The target was a bacterial MerR family transcriptional regulator.

Target sequence: MTTKRLEQIMMRLPGLNLPERSEYVAWAQLVELTSIEPAQVAELVDLGWITPARTGASEYLFRLRDVYRIHKLMRLVKDLDISFGGGSIIVDLLERIEELEKEIVELRRLV

Starting antibody Fv, with the heavy chain (HC) and light chain (LC) each numbered sequentially: VH: QITLKESGPTLVKPTQTLTLTCTFSGFLGSKSDLAFSWIRQPPGKALEWLASIEADGEKVYNPSLKSRLTVTKDTSKNQVVLTMTNMDPVDTATYYCARLLFGYFSYWGQGTLVTVSS VL: DIQMTQSPSSLSTSVGDRVTITCRASQDIDTGLAWYQQKPGKAPKLLIYDTSTLYSGVASRFSGSGSGTDFTFTISSLQPEDVATYFCQQAFSWALTFGQGTKLEIK

Modelled complex:
């Protein structure tokens, strides 16, 4: 169920590099979609890996991009039995690999 | 291994301007998105929040001290800088840099004691 | 500014005892309250945020409760290493404020 909801959200954002068009979710939706605990979110924010947007005195929103990244992280931590710090680095490296692969494809089309 | 370290003068004369630097390390992601605060504590007294620089770069100041404070962030040097003008002996305190987490202070530097006297 | 008043200002009790410290806000702050521990010559350490959420690496004997204006910090079984001054702090407003502290000692 949570995986299907994430896929629906991902389909609304077709992978264009238009960062200001990202949708946001509230705390309750983040927990529902990722099963992350409050202390785990605080750790990721402390590390600077995600940056919630403050919309009021005690009101915070999370970027949909970060929901997807958290979902990948939670799977890696569980599947590989590694720390959040280690898992977050792996997620970032995988994203960089995807970027580089796209860049290689585009460069090959110009030859 | 998140670390914060305050540096600057330990003795300042009245009317002078204090400049303190907080050097931070051990964070992931974009350093421009990191939020920090400055807090002080006079010897034997309560903590007093001075200023914050938020994730989006917005600066927030203690209203009672706003005219004397400036906070900036230099991401290329991993530094947050506090400037406080017109120092007075009542400003003698330990000054802390802290990581700002949802308005709470999750990591603190060791602090630096600043004494203001003639 | 939101004033934070702690009670008591000092407390002396025995190892193994339950310790209770209260914090009162001058206005409703919802659940936007943290508790810190500070040992002499050291920086404060975050124990609890958002009233009741334990910060990473903090012992489970520490807990917090309350809402609105009245908040409670509890140590379920006091340990020798818990000798410190404890502070509450509100994060409800943009102008952050601290309580005056409660000094905890062992008899």
């Amino acid at each position: 169920m949570t995986t299907k909801r994430l896929e629906q959200i991902m389909m609304r954002l077709p992978g264009l590099n238009l960062p200001e068009r990202s949708e946001y979710v509230a705390w309750a939706q983040l927990v529902e979609l990722t099963s992350i605990e409050p202390a785990q979110v605080a750790e990721l924010v402390d590390l600077g890996w995600i940056t919630p947007a403050r919309t009021g005195a005690s009101e915070y929103l999370f970027r949909l991009r970060d929901v997807y990244r958290i979902h990948k992280l939670m799977r890696l931590v569980k599947d590989l039995d590694i720390s959040f710090g280690g898992g977050s680095i792996i997620v970032d490296l995988l994203e960089r690999i995807e970027e580089l692969e796209k860049e290689i494809v585009e460069l090959r089309r110009l030859v | 291994q998140i670390t914060l370290k305050e540096s600057g003068p330990t003795l300042v004369k009245p009317t002078q301007t204090l400049t303190l630097t907080c050097t931070f390390s051990g964070f992931l992601g974009s350093k421009s998105d990191l939020a920090f605060s400055w807090i002080r504590q006079p010897p034997g007294k309560a903590l007093e929040w001075l200023a914050s620089i938020e994730a989006d770069g917005e600066k927030v100041y203690n209203p009672s001290l706003k005219s004397r404070l400036t906070v900036t962030k230099d991401t290329s040097k991993n530094q947050v800088v506090l400037t406080m003008t017109n120092m007075d002996p009542v400003d003698t305190a330990t000054y802390y840099c802290a990581r700002l987490l949802f308005g709470y202070f999750s990591y603190w530097g060791q602090g630096t004691l600043v004494t203001v006297s003639s | 500014d939101i004033q934070m008043t702690q009670s008591p200002s000092s407390l002396s009790t025995s190892v193994g005892d339950r310790v209770t410290i209260t914090c009162r806000a001058s206005q409703d702050i919802d659940t936007g309250l943290a508790w810190y521990q500070q040992k002499p010559g050291k920086a404060p350490k975050l124990l609890i945020y958002d009233t009741s959420t334990l910060y990473s690496g903090v012992a489970s004997r520490f807990s917090g409760s309350g809402s609105g204006t009245d908040f409670t910090f509890t140590i379920s079984s006091l340990q020798p290493e818990d000798v410190a001054t404890y502070f509450c702090q509100q994060a409800f407003s943009w102008a952050l404020t601290f309580g005056q502290g409660t000094k905890l000692e062992i008899k």

All structures and binding outcomes described here were predicted by computation, and none was measured.

Round 1 changed HC leucine 28 to methionine, in CDR-H1, and the prediction came out about level with the starting design. Like the leucine, Met28 lay against target Leu47 and Trp49 and made a backbone-to-backbone hydrogen bond with Leu47. That bond requires no particular side chain, which may explain why another hydrophobic residue served as well. The starting design remained the baseline.

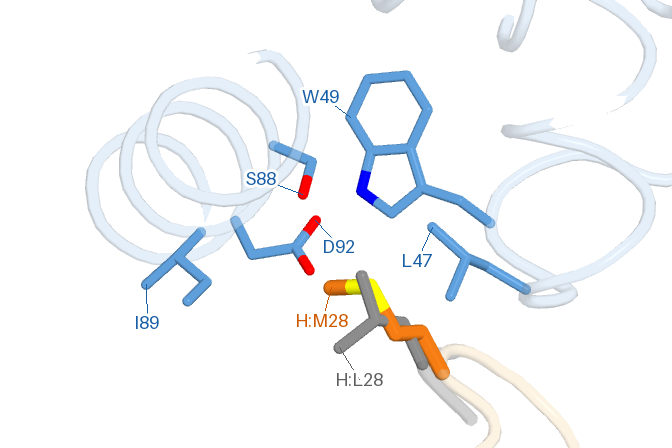
HC leucine 28 to methionine near target Leu47 and Trp49, with the old side chain in gray, the new one in orange and target residues in blue. Here and below, any dashes link polar atoms that lie close in one sampled model; the discussion ignores those that don't recur across predictions.

In round 2, HC tyrosine 107 to glutamine, the modelled interface deteriorated sharply. The tyrosine, in CDR-H3, had rested against target Asp46, and with glutamine the antibody could not be placed reliably. A flexible amide probably could not replace the broad surface of the ring, and the swap was dropped.

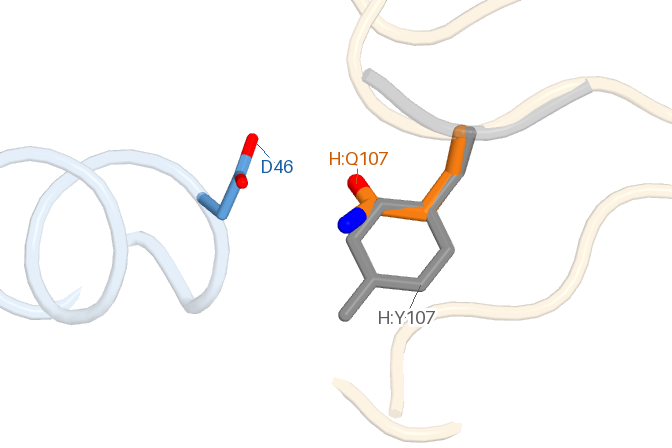
HC tyrosine 107 to glutamine, overlaid on the baseline complex beside target Asp46.

Round 3 combined HC glycine 57 to aspartate with HC phenylalanine 102 to leucine and came out far behind in the prediction. Gly57, in CDR-H2, had made no lasting contact, whereas Phe102, in CDR-H3, had covered target Val45, Pro52 and Tyr60. The variant gave no dependable model of the complex. Leucine may have underfilled that hydrophobic patch, or losing glycine may have strained CDR-H2; neither swap was kept.

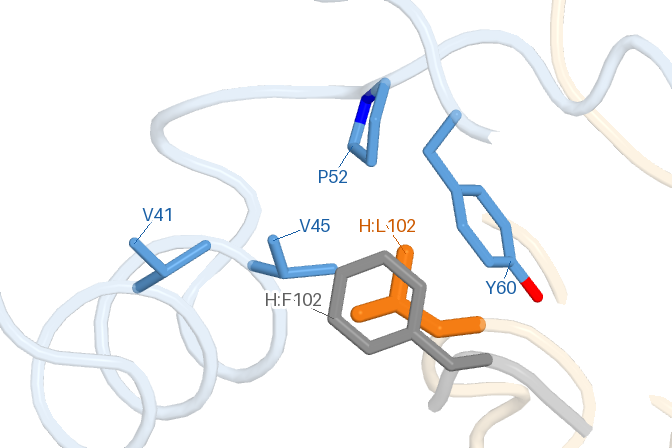
HC phenylalanine 102 to leucine, with target Val41, Val45, Pro52 and Tyr60.

Round 4, HC leucine 101 to isoleucine, came out ahead in the prediction. This CDR-H3 residue met Ala42, Val45 and Asp46 on a target helix both before and after, so the contacts alone did not explain the gain. Isoleucine branches closer to the backbone and perhaps fitted the helix more snugly. HC Ile101 became part of the baseline.

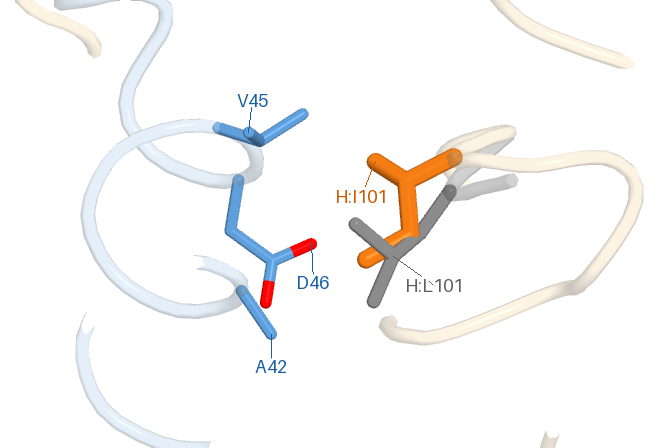
HC leucine 101 to isoleucine, with target Ala42, Val45 and Asp46.

With HC phenylalanine 27 to lysine, round 5 fell far behind that baseline in the prediction. The CDR-H1 ring had lain across target Asp46 and Leu47, and the lysine variant found no convincing position on the target. Although lysine can pair with aspartate, this spot seemed to need a wide nonpolar face more than an opposite charge. HC Phe27 stayed.

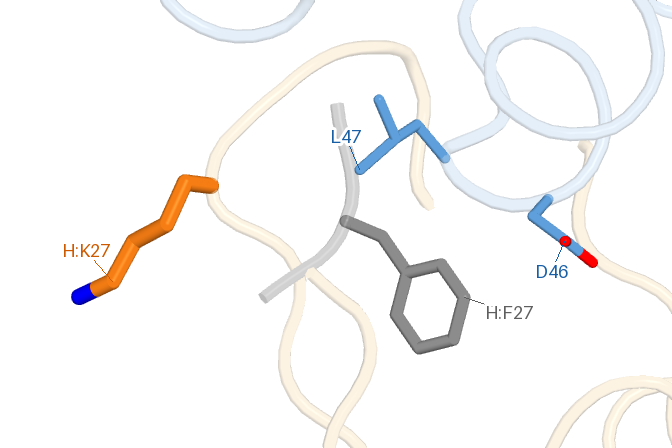
HC phenylalanine 27 to lysine, superimposed on the baseline complex near target Asp46 and Leu47.

Round 6 paired HC leucine 34 to serine with HC isoleucine 101 to arginine, and the modelled interface deteriorated greatly. Leu34, in CDR-H1, had only grazed target Leu47 and Gly48, while Ile101 had sat directly on the helix. The variant's binding arrangement was uncertain, and it was set aside. A long, charged arginine plausibly suited target Ala42 and Val45 poorly, though serine could also have loosened CDR-H1.

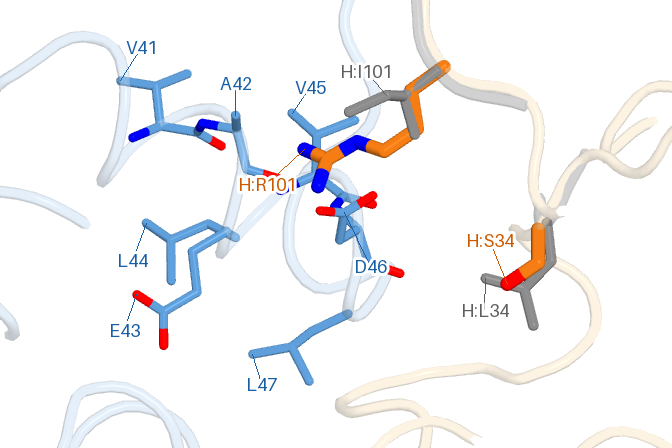
HC isoleucine 101 to arginine and leucine 34 to serine, overlaid on the baseline complex along target Val41 to Leu47.

Round 7 tried HC leucine 28 to histidine, which left the prediction essentially unchanged. The backbone hydrogen bond to target Leu47 survived, but the side chain traded its packing on target Leu47 and Trp49 for contact with Ile89 and a hydrogen bond to Ser88. The new interactions apparently just offset the old, and the baseline kept its leucine.

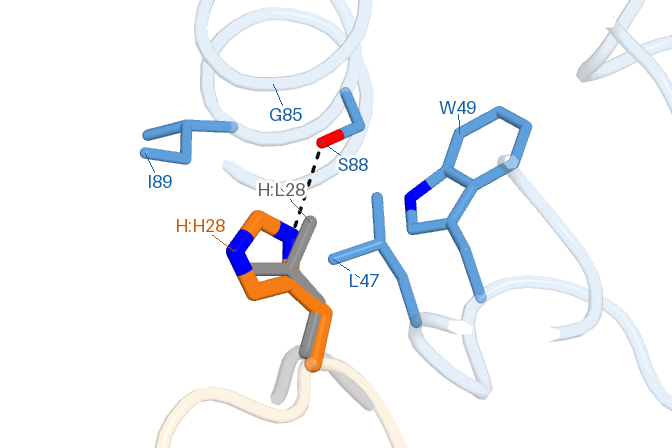
HC leucine 28 to histidine, among target Leu47, Trp49, Ser88 and Ile89.

In round 8, HC leucine 34 to tyrosine and LC alanine 91 to glutamine together roughly tied with the baseline in the prediction. HC Tyr34 settled against target Gly48, while LC Gln91, in CDR-L3, brushed target Arg54, as the alanine had, and also Ser58. Hydrogen bonds involving the backbone appeared from HC Gly29 to target Gly48 and from HC Asp33 to target Thr51, and LC Trp94 reached target Gly56. However, HC Ile2 and Phe27 lost contact with target Asp46, and LC Tyr49 lost its hydrogen bond to target Pro38. Gains and losses seemed to cancel, and neither swap was carried forward.

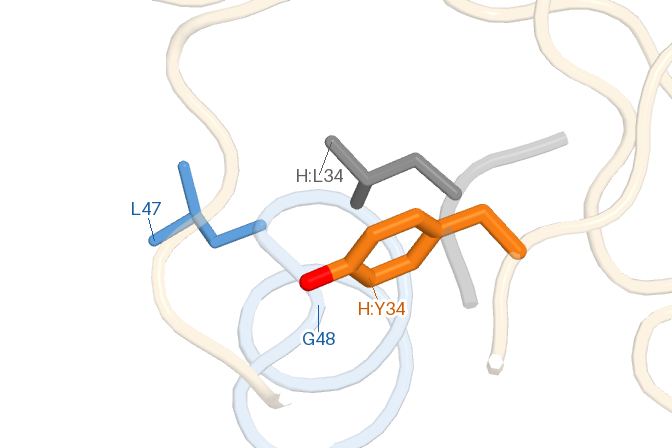
HC leucine 34 to tyrosine, beside target Leu47 and Gly48.

Round 9 changed HC leucine 28 to glutamine and LC tyrosine 55 to lysine, and the pair came out behind in the prediction. LC Tyr55, in CDR-L2, had been hydrogen-bonded to target Asp46; the variant's contacts were too uncertain to read. Since HC position 28 had tolerated methionine and histidine, losing the tyrosine was the likelier cause, although that swap was not tested alone. The baseline stood.

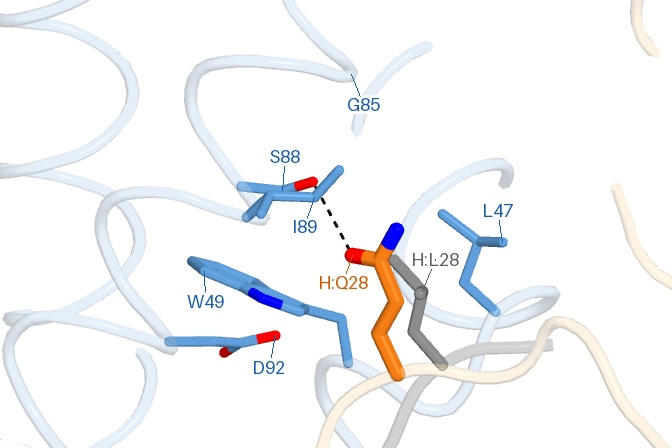
HC leucine 28 to glutamine, with target Leu47, Trp49, Ser88 and Ile89.

In round 10, LC phenylalanine 92 to serine, the modelled interface improved. The CDR-L3 ring had pressed on target Ala57, whereas serine only skimmed Ala57 and Ser58. New packing appeared elsewhere, between LC Trp94 and target Gly56 and Ala57, and between HC Glu54 and target Arg54. Removing bulk may have let these other residues settle closer to the target. LC Ser92 joined the baseline.

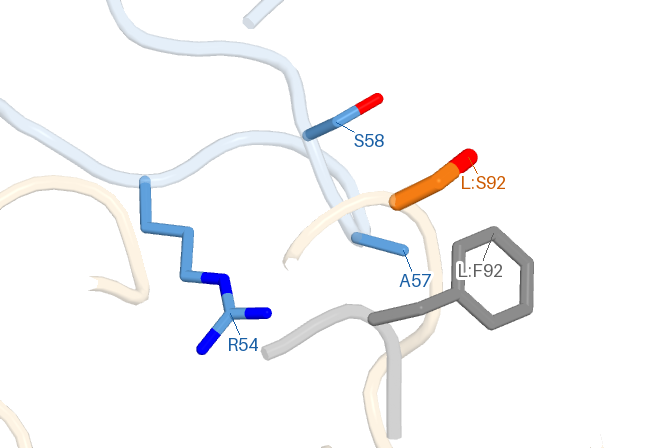
LC phenylalanine 92 to serine, near target Arg54, Ala57 and Ser58.

HC tyrosine 104 to histidine, the swap in round 11, came out far behind in the prediction and was discarded. Tyr104 had held no consistent contact with the target, yet without it no trustworthy complex emerged. Direct contacts did not account for this. The tyrosine may have braced CDR-H3 or its junction with the light chain in a way the smaller, more polar histidine could not.

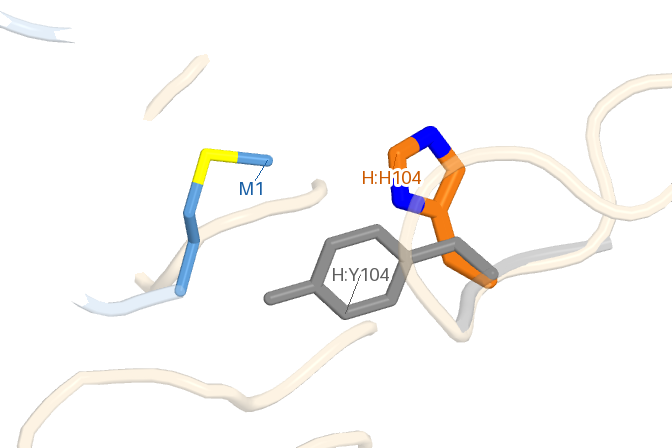
HC tyrosine 104 to histidine, overlaid on the baseline complex with target Met1.

Round 12 brought together HC leucine 34 to phenylalanine and HC tyrosine 104 to leucine, and the modelled interface deteriorated severely. Leu34 had made only glancing contact with target Gly48, and Tyr104 none that persisted, but the variant could not be positioned with any certainty. This fitted a supporting role for Tyr104 that hydrophobicity alone could not fill, without ruling out harm from Phe34. Both swaps were dropped.

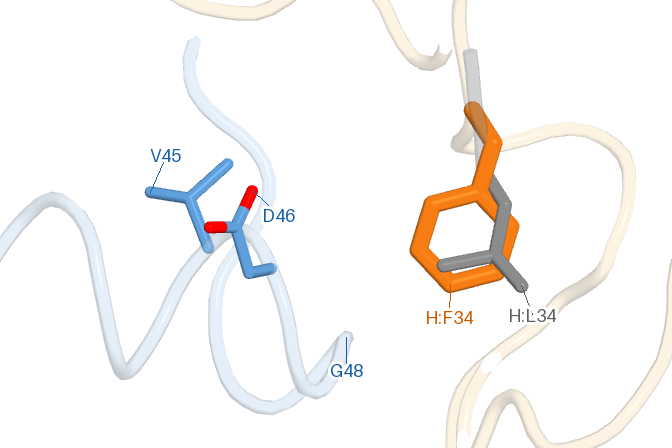
HC leucine 34 to phenylalanine, with target Val45, Asp46 and Gly48.

In round 13, HC phenylalanine 102 to leucine and HC serine 106 to arginine put the design far behind in the prediction. In the baseline, Phe102 had touched target Val45, Pro52, Tyr60 and Phe62, and Ser106, also in CDR-H3, had formed a hydrogen bond with target Asp46. No clear binding mode remained, and the variant was not kept. Leucine may have covered the patch poorly, or arginine may have been too large for the serine's place despite its favorable charge.

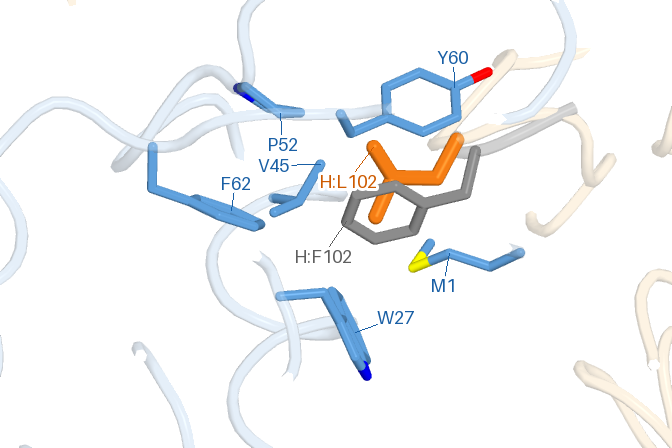
HC phenylalanine 102 to leucine, superimposed on the baseline complex with target Val45, Pro52, Tyr60 and Phe62.

Round 14 changed HC isoleucine 101 to tyrosine and HC tyrosine 104 to arginine, and it trailed the baseline by a wide margin in the prediction. The new contacts could not be assigned reliably. Tyrosine may have crowded target Ala42, Val45 and Asp46 where isoleucine had fitted, but replacing Tyr104 had already been costly by itself, so the blame could not be divided. The baseline was retained.

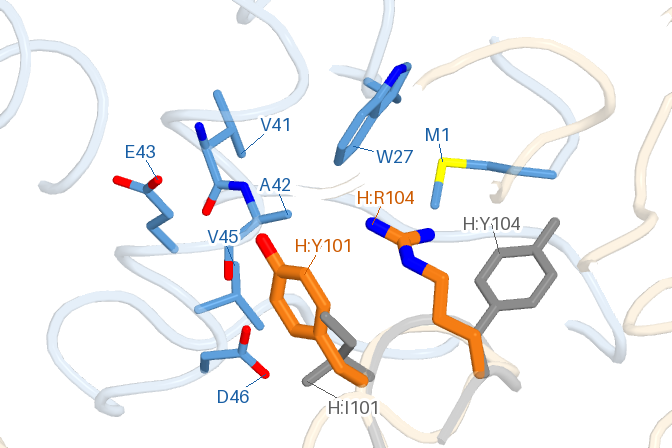
HC isoleucine 101 to tyrosine and tyrosine 104 to arginine, overlaid on the baseline complex with target residues including Ala42, Val45 and Asp46.

Round 15 combined HC aspartate 33 to asparagine with LC tyrosine 49 to phenylalanine, and the modelled interface improved. In CDR-H1, Asn33 kept the aspartate's contact with target Thr51 without its charge. At LC framework position 49, losing the hydroxyl removed a hydrogen bond to the backbone of target Pro38, but the ring now lay against Ala39 as well as Ala42. LC Thr53 also gained contact with target Pro38 and Ala39. A nonpolar ring may have suited this end of the helix better, though either swap could have supplied the gain. Both were kept.

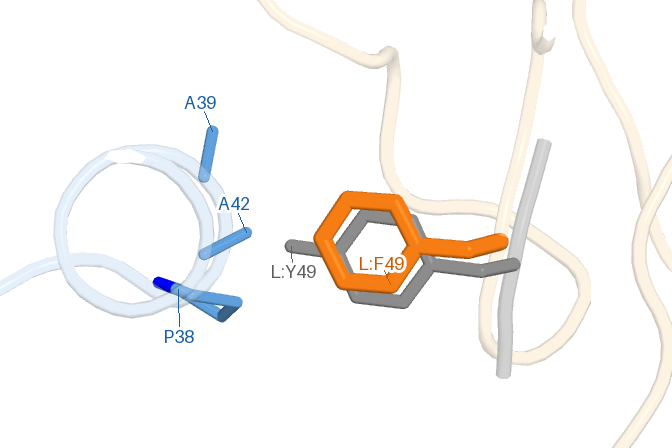
LC tyrosine 49 to phenylalanine, beside target Pro38, Ala39 and Ala42.

The best design overall carried HC Asn33 and Ile101 with LC Phe49 and Ser92, and it came out far ahead of the start in the prediction.

Its sequence: VH: QITLKESGPTLVKPTQTLTLTCTFSGFLGSKSNLAFSWIRQPPGKALEWLASIEADGEKVYNPSLKSRLTVTKDTSKNQVVLTMTNMDPVDTATYYCARLIFGYFSYWGQGTLVTVSS VL: DIQMTQSPSSLSTSVGDRVTITCRASQDIDTGLAWYQQKPGKAPKLLIFDTSTLYSGVASRFSGSGSGTDFTFTISSLQPEDVATYFCQQASSWALTFGQGTKLEIK

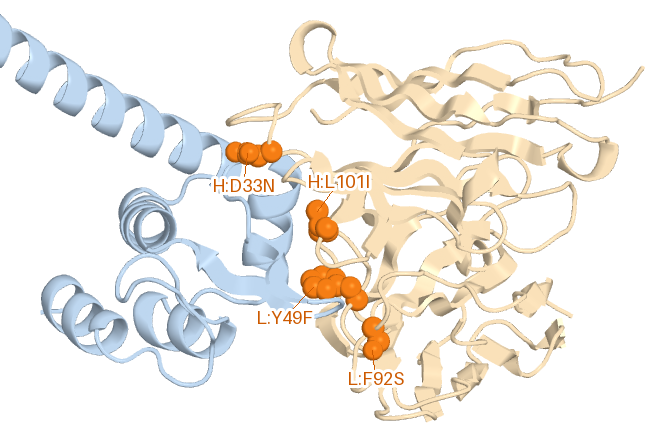
The whole final complex, with the target in pale blue, the binder in pale orange and side chains that differ from the start as orange spheres.

Overall, the predictions favored a binder that surrounded target Asp46 with both hydrogen bonds and packing. HC Ser106 and LC Tyr55 offered hydroxyl groups, HC Arg99 bonded to the backbone of target Val45 and Asp46, and HC Phe27 and Tyr107 supplied aromatic rings. The neighboring nonpolar surface was best matched by a compact, branched residue at HC 101 and phenylalanine at HC 102, with phenylalanine at LC 49 and asparagine at HC 33 favored as a pair. Around target Arg54 to Ala57, the preferred design had a small residue at LC 92, packing from LC Trp94 and a salt bridge from HC Glu54 to target Arg54. HC 28, bonded through its backbone, accepted varied side chains.

The predictions argued against exchanging the rings at HC 27 and 107 for flexible polar residues, and against replacing HC Tyr104 merely because it lacked a stable contact. They also gave no support to adding positive charge near target Asp46: every variant that did so came out behind, although most carried a second swap.